# Fitting a minibinder to a bacterial response regulatory domain

How can a small helical protein grip a surface where greasy side chains lie beside charged ones? Burying hydrocarbon away from water favors binding, but burying a polar group without a partner carries a cost. The target posing this problem is a bacterial response regulatory domain-containing protein, and the binder has 65 residues. Every structure and outcome here is a model prediction, not an experimental result.

Target sequence: MAAILVVDDEPEIVTLLRFVLEQDGHAVASAVHGMDALEKLGIEPPDPARALPNLIVLDIMMPVMDGYQLNMRLQSHPRTKEIPILVLTAKGQKMRDLFEMAPNVAAYVQKPFDPKMLRELISGILTSRKDKNG

Starting binder: PSVAERKREQIQKIIDYVNTMTDIIALFPKQNDLGSPEVQKKLRQLIRLAIRTTRILLEQLAAIN

Folding the sequences together gives this model.
């Protein structure tokens, strides 16, 4: 059981991810772009009482504020810098962009993706965090 | 890997994806009220995603040489 924030502007992806992750017992929230995510995280505007997720699933290719820009903000903020990020990548994403996100990025997944593989990867990331904290 | 091996791997990917999405699409209406317009919309989203992704995977198969 974990709290997961999915940041993706494609409603079909969000519907899929919510359904499959809720089957594993996770609580899922969603954001449609980077600014929406910052509001839901209580970063802009500041809301230090806002509950934080255990994992953020982040699409890089979004309008308004892309996932690269969002991750830079999350890395620099004390409330969010330790939250692991699972990055979704489109075909052709440059290695350098993924490297620059590396400090808080626990994994990346290429689109199109297998939902079974994604569930397993998320379970592994969350288990790794639990062992470290437990 | 040979061209034939890469094609076989891609075909298996397609089979696995279609089976997974078929299970998801079949399960969704068992856990949600299909009388709800929001549920109907979400089911259509899952079906559209499955079709779009299968098309992408088929295009990838055709590109293997």
């Amino acid at each position: 059981m974990a709290a997961i924030l999915v940041v993706d502007d494609e409603p079909e992806i969000v519907t899929l991810l919510r359904f499959v992750l809720e089957q594993d017992g996770h609580a899922v929230a969603s954001a449609v772009h980077g600014m929406d995510a910052l509001e839901k995280l209580g970063i802009e505007p500041p809301d230090p009482a806002r509950a934080l997720p255990n994992l953020i699933v982040l699409d890089i290719m979004m309008p308004v504020m892309d996932g690269y820009q969002l991750n830079m903000r999350l890395q620099s903020h004390p409330r969010t810098k330790e939250i692991p990020i699972l990055v979704l990548t489109a075909k052709g994403q440059k290695m350098r962009d993924l490297f620059e996100m590396a400090p808080n990025v626990a994994a990346y997944v290429q689109k199109p993706f297998d939902p079974k593989m994604l569930r397993e990867l998320i379970s592994g990331i969350l288990t790794s965090r639990k062992d470290k904290n437990g | 890997p040979s061209v034939a091996e890469r094609k076989r791997e891609q075909i298996q990917k397609i089979i696995d994806y279609v089976n997974t999405m078929t299970d998801i699409i079949a399960l969704f209406p068992k856990q949600n009220d299909l009388g709800s317009p929001e549920v109907q919309k979400k089911l259509r989203q899952l079906i559209r995603l499955a079709i779009r992704t299968t098309r992408i995977l088929l295009e990838q198969l055709a590109a293997i040489n």

Each variant makes swaps in the working design, the best binder so far. Unless the variant ranks higher, all its swaps are dropped. Residues belong to the binder unless marked as the target's.

## Variant 1

For predicted binding, is K42->M with L57->E an upgrade or a downgrade?

Result: A downgrade. Both positions lie in helix 2. M42 rests against target T15 as the lysine did, and E57 sits closer to target P112 than the leucine did. These contacts do not explain the loss, though placing a carboxylate against a nonpolar ring may be costly.

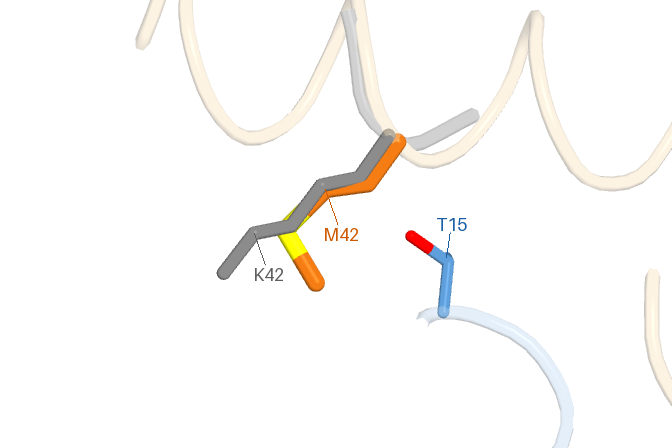
K42->M beside target T15, with the old side chain gray, the new one orange and target residues blue. Each close-up shows one of several predicted models, with close polar atoms joined by dashes; the text goes by what most predictions agree on, which may be fewer bonds.

## Variant 2

With N32->V, Q45->V and Q60->A, is the binder predicted to hold on as well as before?

Result: No, far less well, and its placement becomes uncertain. Loop residue N32 only grazes target F19, and Q60 only grazes target P112. Q45, in helix 2, touches target P11 and E12 and hydrogen-bonds to target T15. Valine's side chain cannot make that bond, a plausible cause of the loss.

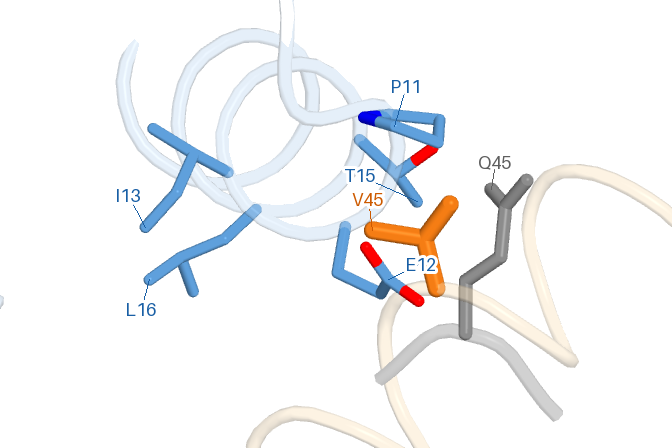
Q45->V, overlaid on the earlier pose, near target P11, E12 and T15.

## Variant 3

True or false: Y17->F with K42->Y is predicted to favor binding.

Result: False; it strongly disfavors predicted binding, and no reliable arrangement emerges. Y17, in helix 1, lies against target P115 and loses only its hydroxyl. Position 42 trades a flexible chain for a bulky ring beside target T15. Either change could be responsible.

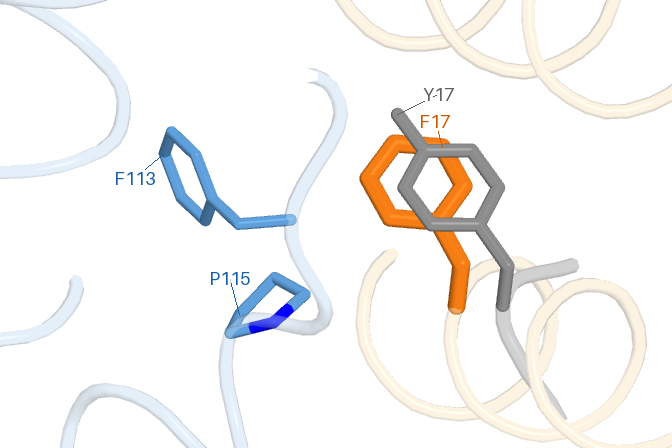
Y17->F near target F113 and P115.

## Variant 4

Is M21->L with L46->D a predicted upgrade or downgrade?

Result: A large downgrade, with no dependable docking. M21 in helix 1 and L46 in helix 2 both meet target L16, and L46 also touches target T15. Leucine keeps position 21 greasy, so the likelier problem is aspartate, whose charge would have to shed water against a hydrophobic neighbor.

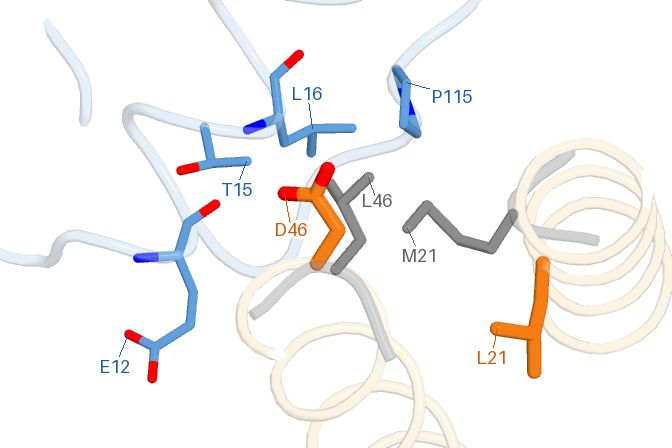
L46->D and M21->L, overlaid on the earlier pose, near target T15, L16 and P115.

## Variant 5

Is the binder expected to keep its grip with Q31->V, L46->F and R48->Q?

Result: No, the expected grip is far weaker and the pose unresolved. Valine cannot reproduce the hydrogen bond from Q31, in helix 1, to target Q23. Phenylalanine may crowd target T15 and L16, while glutamine removes a positive charge that just reaches target E12.

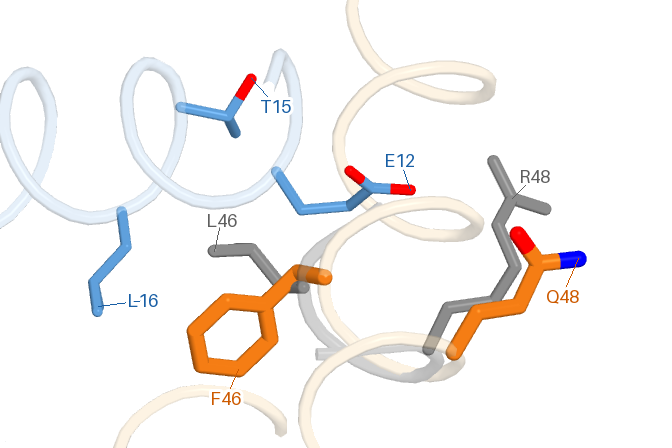
L46->F and R48->Q, overlaid on the earlier pose, near target E12, T15 and L16.

## Variant 6

True or false: Q31->H with L49->R should favor binding in the model.

Result: False; modelled binding suffers greatly, and the binder has no clear seat. L49, in helix 2, nestles among target E12, I13 and L16. Arginine might seem suited to the glutamate, but its charge would also face hydrocarbon. Histidine may additionally disturb the bond to target Q23.

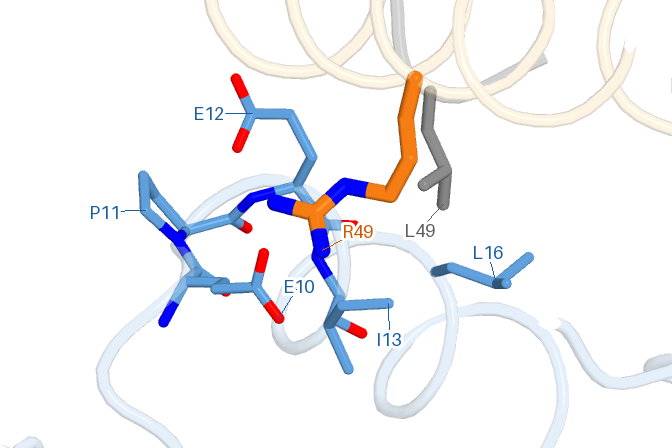
L49->R, overlaid on the earlier pose, near target E12, I13 and L16.

## Variant 7

For computed binding, is F28->W with L46->F an upgrade or a downgrade?

Result: A steep downgrade, leaving the complex ill-defined. F28, in helix 1, leans on target F19, and L46 on target T15 and L16. Both swaps add hydrophobic bulk, which helps only where there is room. This second loss involving F46 suggests crowding, though neither variant isolates it.

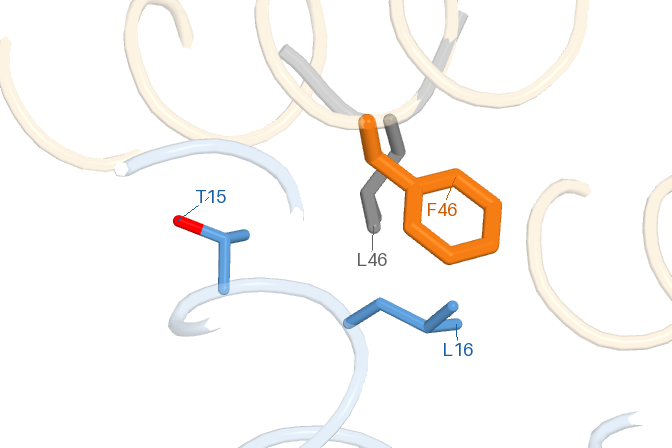
L46->F beside target T15 and L16.

## Variant 8

Does the predicted hold survive L27->K, N32->Q and R48->K?

Result: No, it is much weaker. K27, in helix 1, still touches target F19, but brings a charge where leucine offered only hydrocarbon. Q32 loses the faint contact with that ring. K48 gains a salt bridge to target E12, which apparently cannot offset the other changes.

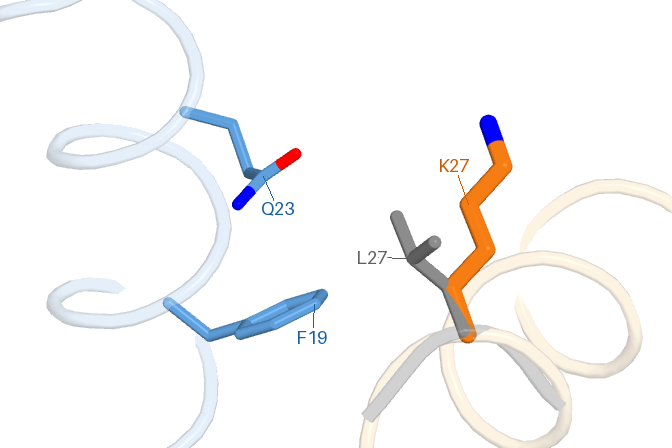
L27->K near target F19 and Q23.

## Variant 9

True or false: R48->Y with R52->M improves predicted binding.

Result: False; predicted binding falls sharply, with no trustworthy pose. In helix 2, R52 forms a salt bridge with target E10, and R48 brushes target E12. Removing both positive charges probably leaves this acidic patch poorly matched.

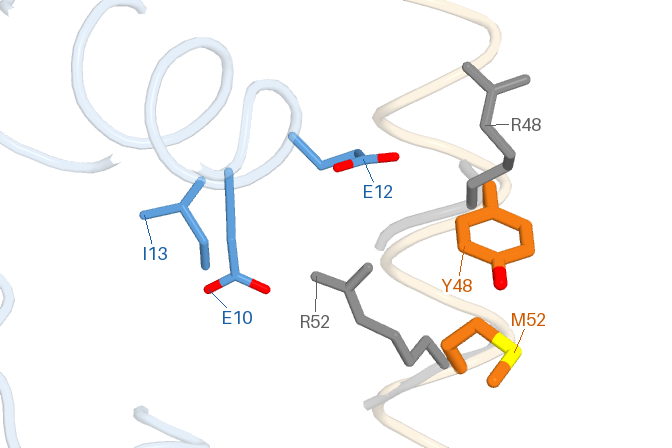
R52->M and R48->Y, overlaid on the earlier pose, near target E10 and E12.

## Variant 10

Do Y17->M, Q45->R and L49->I make a predicted upgrade or downgrade?

Result: A major downgrade, and the binder's position is in doubt. Methionine removes the ring beside target P115, and arginine may miss glutamine's bond to target T15. Isoleucine branches nearer the backbone than leucine, so it may fit differently against target I13 and L16.

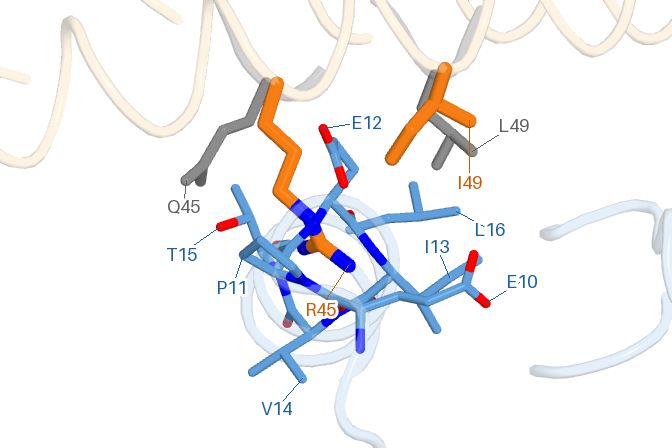
L49->I and Q45->R, overlaid on the earlier pose, near target E12, I13, T15 and L16.

## Variant 11

With D16->N and T20->S, is the binder predicted to hold on as well as before?

Result: Yes, and even better. In helix 1, S20 keeps threonine's contact with target P115 and adds a hydrogen bond to target D114. N16 skims that aspartate, where D16 had no lasting target contact. Elsewhere, L57 settles against target P112.

The new bond and the removal of a negative charge near target D114 may both help. Both swaps enter the working design.

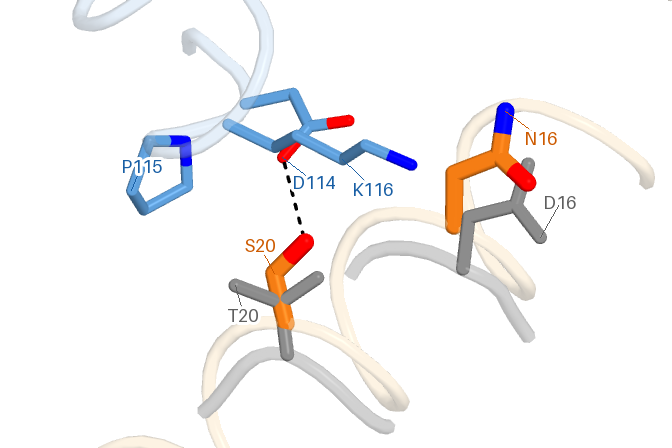
T20->S and D16->N near target D114, P115 and K116.

## Variant 12

True or false: R48->K with L49->G is expected to favor binding.

Result: False; it is expected to hurt badly. In the working design R48 now forms a salt bridge with target E12, which K48 scarcely reaches. G49 loses leucine's contacts with target I13 and L16 and only grazes target E12, probably leaving a hydrophobic gap.

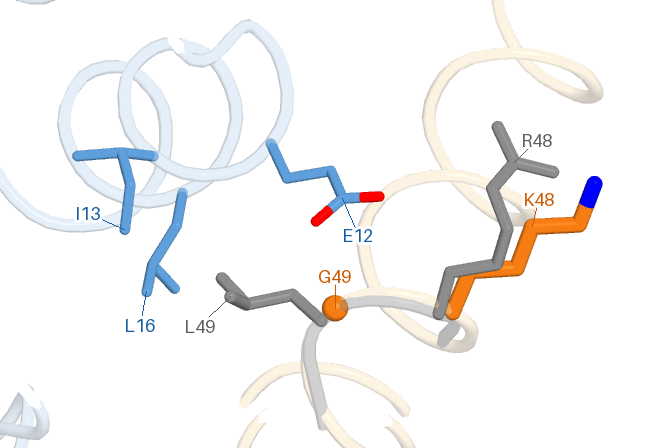
L49->G and R48->K near target E12, I13 and L16.

## Variant 13

For modelled binding, is P29->M with N32->Q an upgrade or a downgrade?

Result: A large downgrade, without a settled pose. P29 has no regular target contact and N32 merely brushes target F19, so contacts explain little. The proline may help shape the end of helix 1.

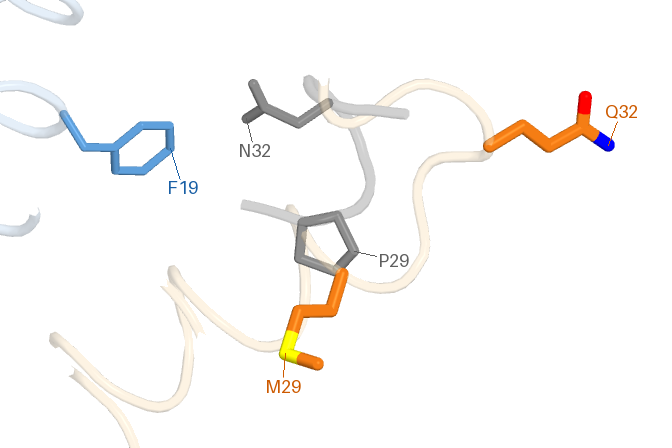
P29->M and N32->Q, overlaid on the earlier pose, near target F19.

## Variant 14

Is the predicted grip as good after Y17->G and Q45->L?

Result: No, it is far poorer, and the docking is uncertain. Glycine removes the ring against target P115 and may loosen helix 1. Leucine, like valine earlier, offers no side-chain hydrogen bond to target T15.

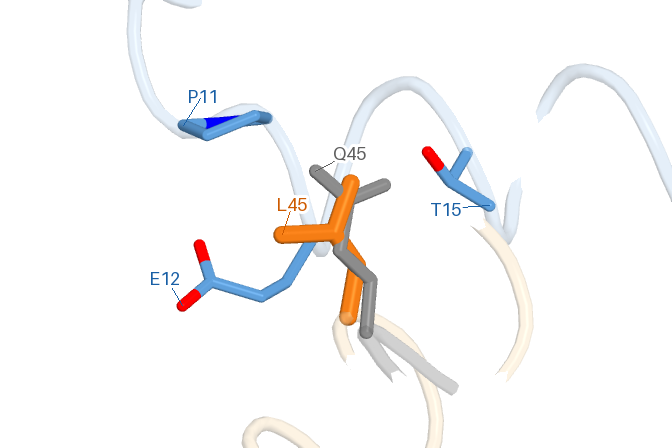
Q45->L near target P11, E12 and T15.

## Variant 15

True or false: Y17->F, I24->K and Q31->S together favor predicted binding.

Result: False; they strongly disfavor it, and no convincing complex is modelled. I24, in helix 1, fits among target L16, F19, V20 and P115, where burying lysine is probably costly. Serine may also fall short of target Q23, and position 17 again loses its hydroxyl.

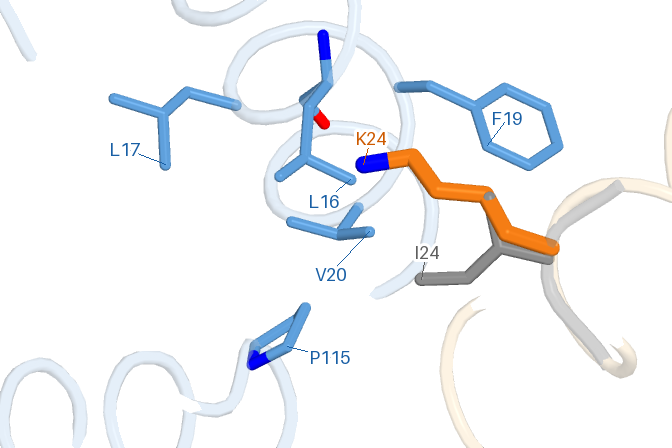
I24->K, overlaid on the earlier pose, near target L16, F19, V20 and P115.

## Variant 16

Do T53->G, I56->T and Q60->E make a predicted upgrade or downgrade?

Result: An upgrade. In helix 2, G53 retains only a trace of threonine's contact with target P112, while T56 touches that proline as isoleucine did. Position 60 shifts its light contact from target P112 to target Q110. Meanwhile Y17 moves from target P115 to target P112 and F113.

Smaller side chains may make room for this rearrangement, but no swap can be credited alone. All three enter the working design.

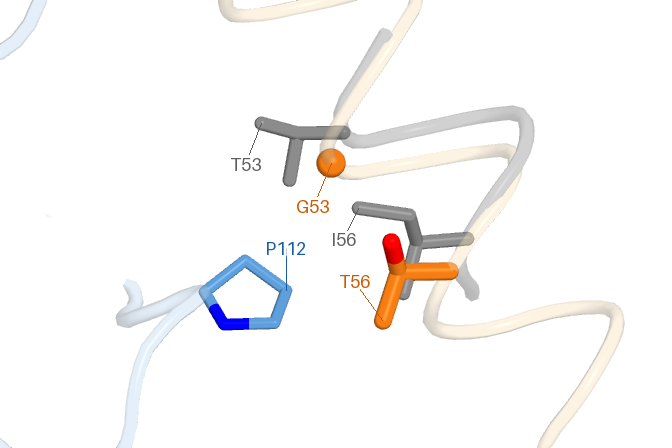
I56->T and T53->G beside target P112.

## What this target wants

The best design is variant 16, carrying D16->N, T20->S, T53->G, I56->T and Q60->E. It is predicted to bind far better than the start, with a confidently modelled interface.

Final binder: PSVAERKREQIQKIINYVNSMTDIIALFPKQNDLGSPEVQKKLRQLIRLAIRGTRTLLEELAAIN

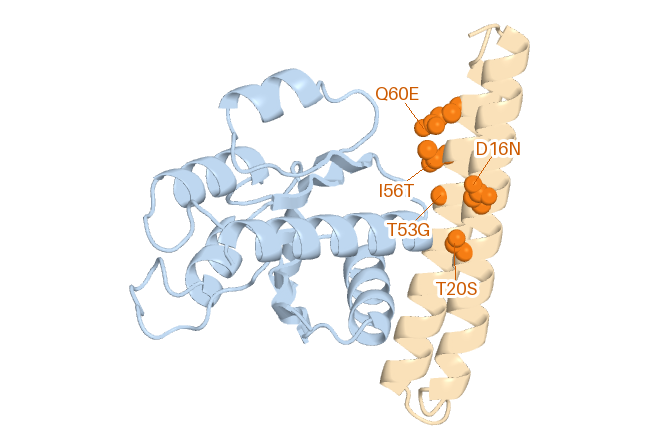
The final complex, with the target pale blue, the binder pale orange and side chains that differ from the start as orange spheres.

Because every variant combines swaps, preferences at single positions are inferences. The predictions favor a hydrophobic core: M21, I24, L46 and L49 around target L16, with L27 and F28 against target F19.

At the rim, they favor hydrogen bonds from S20 to target D114, Q31 to target Q23 and Q45 to target T15, with K42 also resting on that threonine. They favor positive R48 and R52 facing target E10 and E12, and neutral N16 near target D114. Around target P112, they favor the ring of Y17, small residues at 53 and 56, and nonpolar L57.

They argue against putting charges, larger rings or gaps into the core, stripping polar partners from the rim, and assuming that a residue without target contacts, such as P29, is free to change.